The target is a bacterial lipid/polyisoprenoid-binding YceI-like domain-containing protein: MRTLLNRSLISVALFLMSLPTYAAEWVLDPGMSTVVFKYNYGSDEYEGIFTNIEANFDIDPARPANCNFDVTIDIENIDVDSPEVLDYLLDYELFDVDTWPSATFSAEKCRLTGVTSFESDGTLTIRDQMNPMTFPFDLSIETCDGQVCFHLTSSVTILRLEYGVGQGYWANTAEVPNEVEVIVDVYALQQ

The starting design is a 65-residue minibinder: NEEEELEKKEKKLSSAELISYISQKASMVAAFLELKGGEPPTEEEMKVLKKLLKQIKLSIRVLLQ

Modelled complex:
Amino acid sequence: MRTLLNRSLISVALFLMSLPTYAAEWVLDPGMSTVVFKYNYGSDEYEGIFTNIEANFDIDPARPANCNFDVTIDIENIDVDSPEVLDYLLDYELFDVDTWPSATFSAEKCRLTGVTSFESDGTLTIRDQMNPMTFPFDLSIETCDGQVCFHLTSSVTILRLEYGVGQGYWANTAEVPNEVEVIVDVYALQQ
Amino acid sequence: NEEEELEKKEKKLSSAELISYISQKASMVAAFLELKGGEPPTEEEMKVLKKLLKQIKLSIRVLLQ
């Protein structure tokens, strides 16, 4: 009895030590997270908020090389001040949500670029366009409501016409510049 | 002040969570120093590094209470 119990405890301990020491998967918390896009129309600046985002961040900040980011944005749930603006954004000449309901970002390579700064090499897909993108971000280990969380921040410029976002009238860069600023401010919890 | 607010939030963590929190930040410091390969941090890098080290120091203080 004692010998079997001791061997069982050793076997359980060896099994636990053989588990991957790989950083835990971090899942975006929608209630604490925002992704804002900013654009100009004429001389005025406007913004919208992507409100339905699912994201998994699999990264060890000390050894980021084999990260795995998997982000899906449901385009239909954009928060803007005007229902008319929303109708334009979702229609054929912009996001065309009926054909392409999601935008995605995926990455399998990350690198440390500073004390808390990183880059991921990934693919951004909007509409029918899949383009490589190096995504710079800052990562802070924080506390969120009594648990440890990742706080990921970034500000990037997206060239909307490279994704077909702007056809017909909306392709006119004198009215709506090609450059769209995307501000990422997200929190993720350990799974 | 800022340290007091952070201390309150960290006291809500279990000891295991706080140790993991400290360990992750310490590992980020080590990864950065390895990235530098013996080169001194820039002024901007040193500011961020000092902030991170101050956070680790505070978290260790909370753990030892």

The site combines target strands, including L112, F118 and I141 to T143, with loops at P61 and A62, T113 to T116, and around G146. The binder lays helix 2 across it, flanked by the preceding loop and helix 3. All the structures and binding effects here are computed, not measured. Each mutant is built on, and compared with, the best design so far, the parent sequence.

We begin with A31->I, at a helix 2 alanine resting on target A62. The predicted outcome is a large loss. Isoleucine also reaches target L112, while binder L35 leaves target T113. A beta-branched side chain probably fits poorly this close to the target.

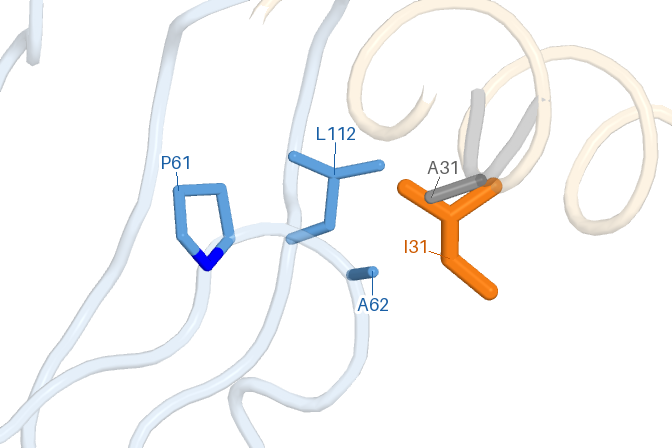
A31->I, with the old side chain in gray, the new one in orange and target P61, A62 and L112 in blue. The close-ups each come from a single predicted structure, whose polar contacts are dashed; the text goes by what most predictions agree on, which may be fewer bonds.

The next mutant pairs L13->Y with F32->M. Loop residue L13 lies against target T143 and G146 to V148, and F32 in helix 2 covers target G114 and V115. This variant loses much of its predicted affinity. It cannot be placed reliably on the target, so contacts offer no explanation, and either edit could be responsible.

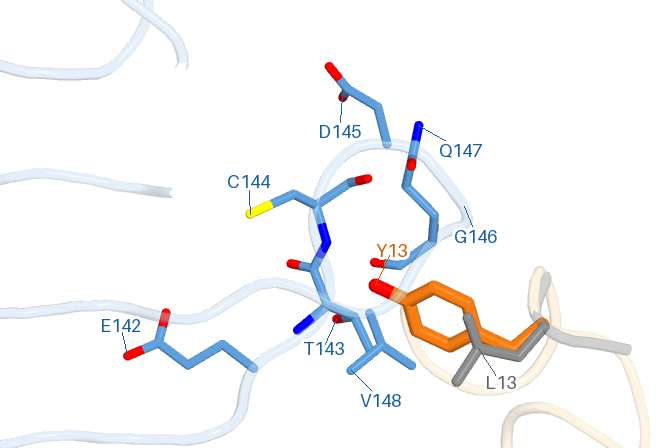
L13->Y, laid onto the parent's pose, beside target E142 to V148.

M28->K changes a helix 2 methionine nestled among target P61, T116 and F118. Modelled binding moves sharply downward. No dependable pose emerges, but burying a charge in this largely nonpolar patch is likely to be costly.

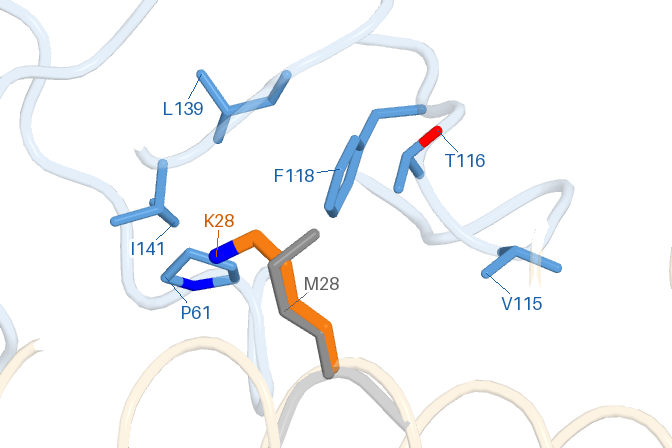
M28->K, laid onto the parent's pose, near target P61, T116 and F118.

L52->Y replaces a helix 3 leucine that only grazes target V115 and T116. The prediction is an improvement on the parent sequence, and the edit is carried forward. Tyrosine rests on target T116 and hydrogen-bonds to the target's I141 backbone, while binder Q24 gains a hydrogen bond to target Q190. These added interactions plausibly account for the gain.

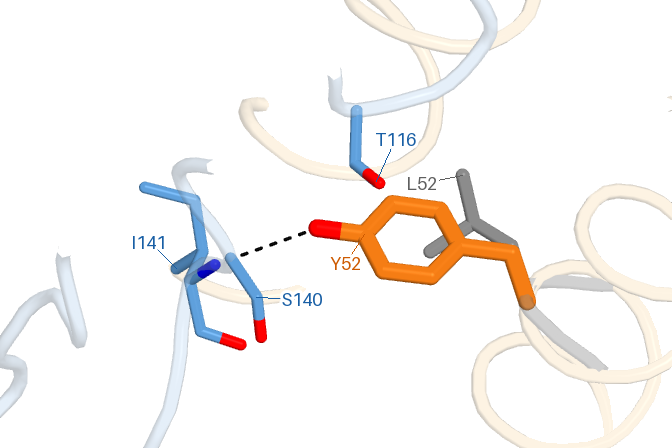
L52->Y, with the old binder laid onto the new pose, beside target T116, S140 and I141.

Y52->E then replaces that tyrosine, alongside L13->M at the leucine touching target T143, G146 and Q147. The computed outcome is a gain, and both edits join the parent sequence. M13 retains target T143 and G146, and E52 retains target T116 but not the backbone bond. Binder K25 now bonds to the target's I141 backbone and binder Q24 leans on I141, although binder Y21 leaves target V148. Removing tyrosine may free that backbone for lysine, but neither edit can be credited alone.

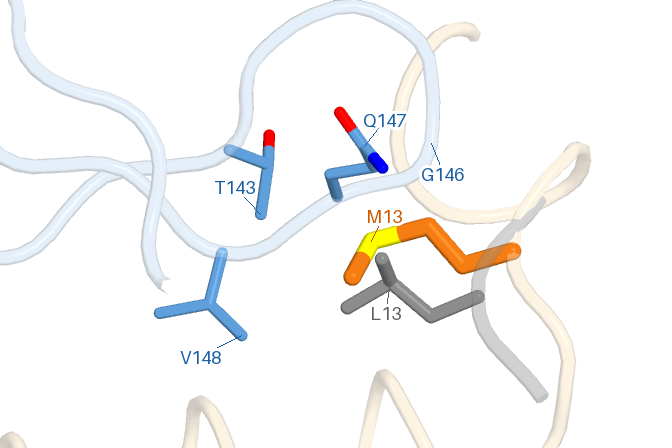
L13->M beside target T143, G146, Q147 and V148.

Y21->M comes with L49->W. Y21 in helix 2 lies along target I141, E142 and T143, while L49 in helix 3 brushes target V115. The mutant is predicted to lose a great deal of affinity. M21 trades target I141 for V148, W49 settles on target V115, and binder M28 loses a contact it has acquired with target I141. Poorer coverage of I141 is a plausible cause, though the edits' effects are entangled.

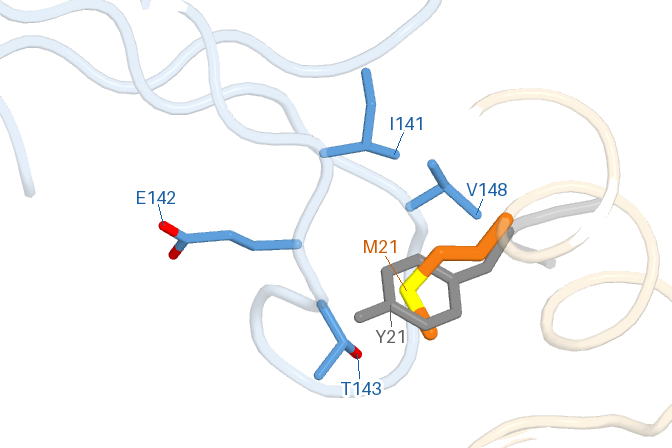
Y21->M beside target I141, E142, T143 and V148.

M28->K returns on the current parent sequence, where methionine touches target P61, T116, F118 and I141. Predicted binding falls steeply. Lysine merely skims target V115 and T116, suggesting that its charge keeps it out of the hydrophobic patch, and binder Q24 loses target I141.

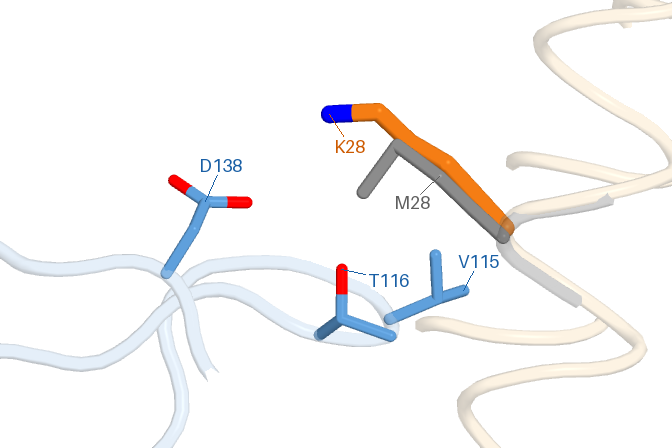
M28->K near target V115, T116 and D138.

E17->Q alters a helix 2 glutamate that hydrogen-bonds to the backbone of target V148. The prediction is essentially no change, and the parent sequence keeps E17. Glutamine bonds to the same residue's backbone, so the charge seems dispensable.

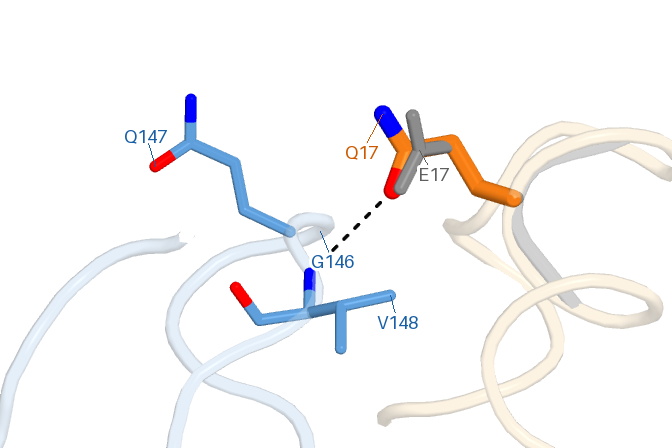
E17->Q beside target G146, Q147 and V148.

Q24->F is paired with L49->D. Q24 in helix 2 touches target I141 and bonds to target Q190, while L49 just reaches target V115. The modelled outcome is a heavy loss. F24 meets target W26, P61 and I141 but cannot make the hydrogen bond, and D49 stays peripheral. Binder K25 and M28 both lose target I141, so the ring may be displacing its neighbours, though the aspartate could also contribute.

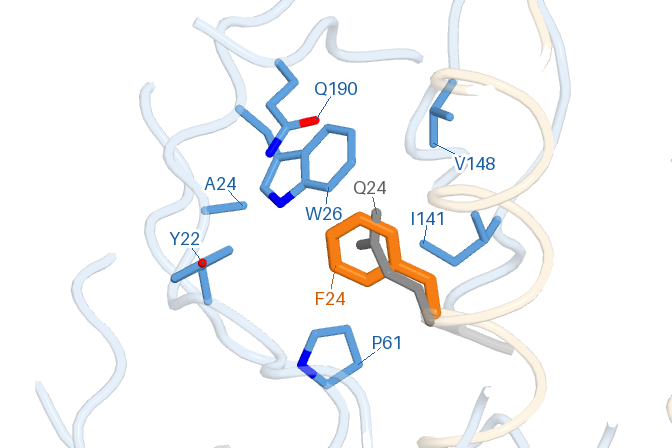
Q24->F among target W26, P61, I141 and Q190.

E45->F changes a helix 3 glutamate in glancing contact with target V115. The mutant's predicted affinity drops greatly. Phenylalanine sits more fully on V115, binder S23 bonds to the backbone of target L16, and binder L35 leaves target T113. These shifts do not clearly explain the loss.

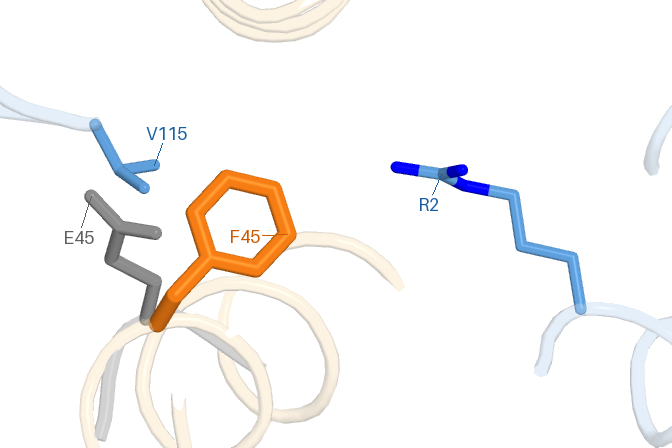
E45->F near target R2 and V115.

E10->I and M28->S come together. E10 in helix 1 skims target T143, while M28 fills the patch around target F118. Computed binding moves downward. I10 remains marginal, and S28 only grazes target P61, A62 and V115. Binder K9 replaces binder Y21 against target T143. The vacated patch is the likelier cause, although this pair cannot prove it.

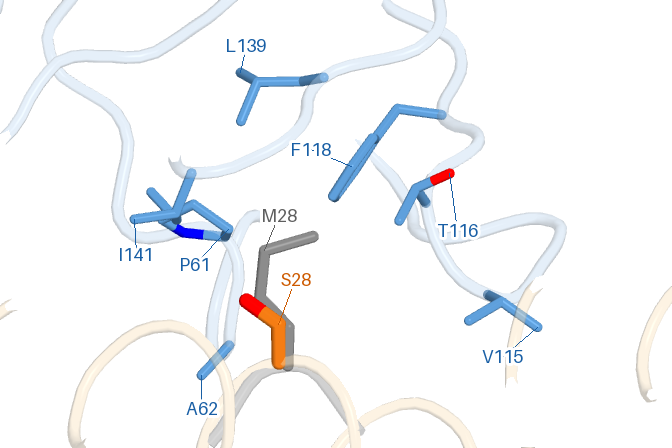
M28->S among target P61, T116, F118 and I141.

E10->L changes that same glutamate near target T143, this time alone. It is a predicted improvement and enters the parent sequence. Leucine still hardly reaches T143, and binder Y21 loses its contact there, so the interface does not explain the gain. An effect on helix 1 itself is possible.

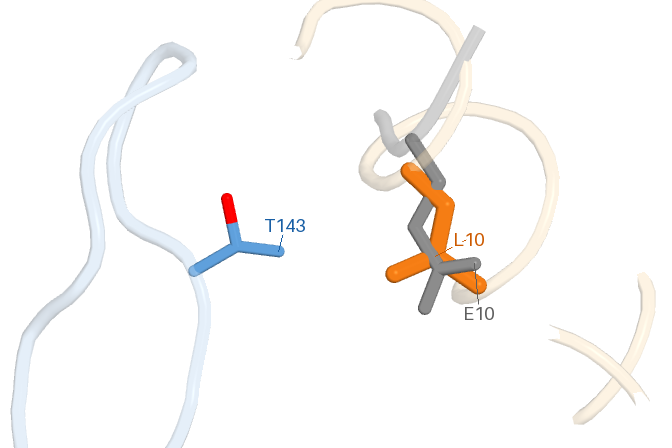
E10->L near target T143.

F32->L replaces the ring covering target G114 and V115. The expected outcome is a large loss. Leucine touches the same residues, while binder E45 gains target V115 and binder E52 loses target T116. Glycine leaves the target backbone exposed, and a flat ring probably covers it better than a branched chain can.

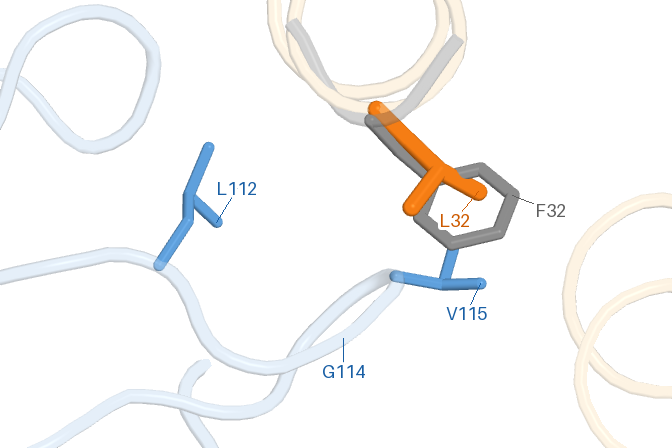
F32->L beside target L112, G114 and V115.

A31->N revisits the alanine on target A62. The mutant roughly keeps its predicted affinity, and alanine stays. Asparagine hydrogen-bonds to the backbone of target P61 and A62, while binder S27 reaches target A62 and binder M28 reaches target L139. The new bonds may only repay the cost of stripping water from the amide.

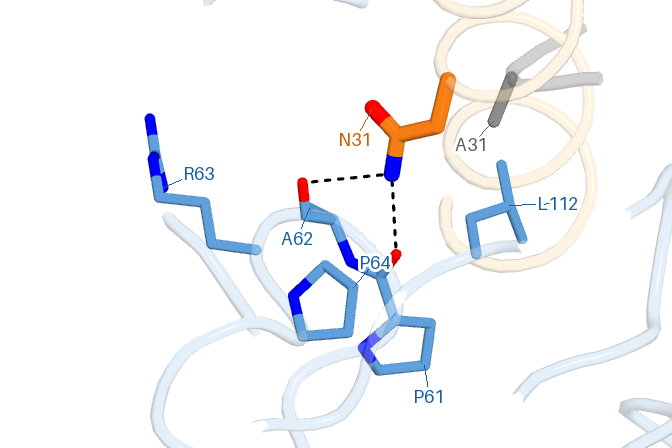
A31->N beside target P61 to P64 and L112.

M28->T with A31->I alters both the methionine in the target's F118 patch and the alanine on target A62. Modelled binding moves far downward. T28 holds only target T116, and I31 again adds target L112. A31->I is damaging alone on the starting design, and the short threonine may compound that by leaving the patch unfilled.

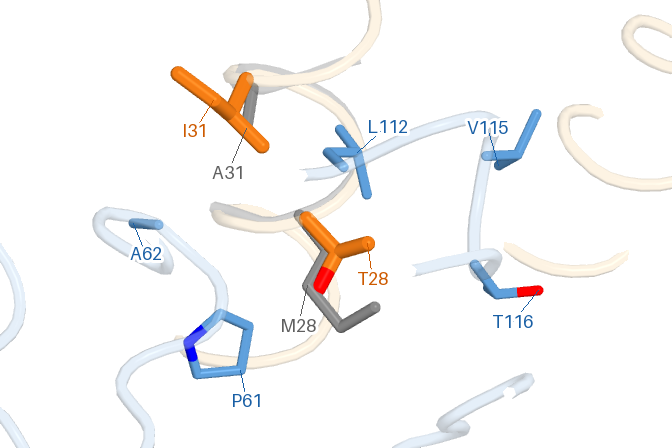
M28->T and A31->I near target P61, A62, L112, V115 and T116.

E45->F is now made on the parent sequence carrying L10, where the glutamate still just brushes target V115. The prediction is a regression. Phenylalanine again lies against V115 as binder L35 leaves target T113. The cause remains unclear, though the glutamate may help helix 3 in ways these contacts do not show.

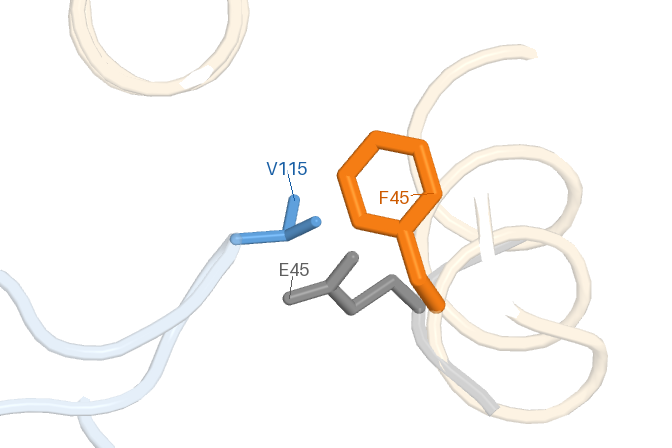
E45->F beside target V115.

K25->L replaces the helix 2 lysine that lies against target I141 and bonds to its backbone. The computed outcome is a severe loss. Leucine scarcely reaches I141, although binder Y21 gains target T143 and binder E45 and L49 close on target V115. That packing apparently cannot replace lysine's reach and hydrogen bond.

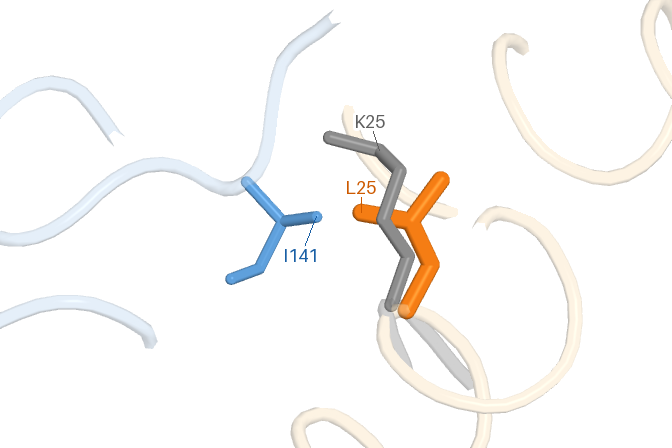
K25->L beside target I141.

L35->E changes a helix 2 leucine resting on target L112 and T113. The mutant is predicted to keep about the same affinity, and leucine is retained. Glutamate makes no lasting contact with the target, so this packing seems to matter little. Its disruption is therefore an unlikely explanation for the earlier losses.

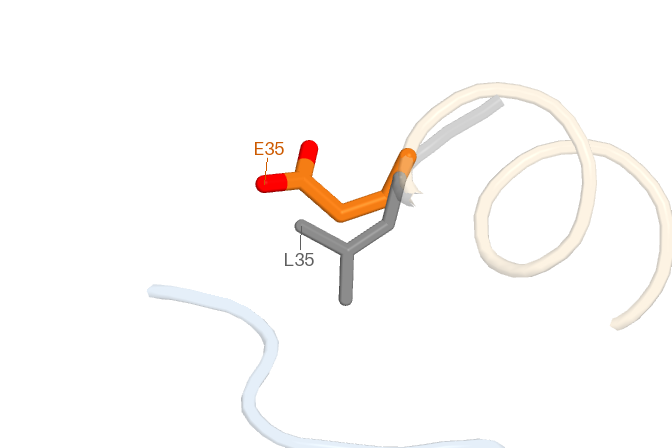
L35->E, with no target residue close enough to be drawn.

The best design overall carries E10->L, L13->M and L52->E, and is predicted to bind far better than the start: NEEEELEKKLKKMSSAELISYISQKASMVAAFLELKGGEPPTEEEMKVLKKELKQIKLSIRVLLQ

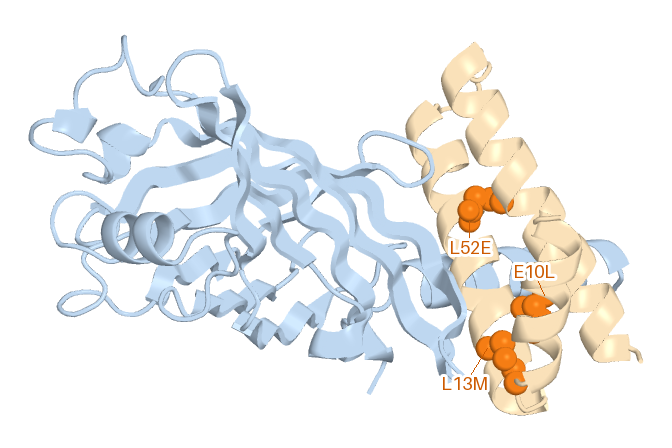
The final complex, with the target in pale blue, the binder in pale orange and the side chains that differ from the start as orange spheres.

The predictions favor an interface carried by binder helix 2. Position 28 wants a long, flexible hydrophobe such as methionine against target P61, T116, F118 and I141, and position 32 an aromatic ring over target G114 and V115. Position 25 wants a long hydrogen-bond donor for the target's I141 backbone. Binder Y21 and Q24 look worth keeping, though that evidence comes from paired edits. Position 17 accepts glutamate or glutamine, position 31 alanine or asparagine, and position 35 leucine or glutamate.

Outside that helix, the predictions favor leucine at binder position 10 and the combination of M13 with E52. They argue against lysine or a short side chain at 28, leucine at 25 or 32, isoleucine at 31 and phenylalanine at 45, even where the replacement adds hydrophobic contact.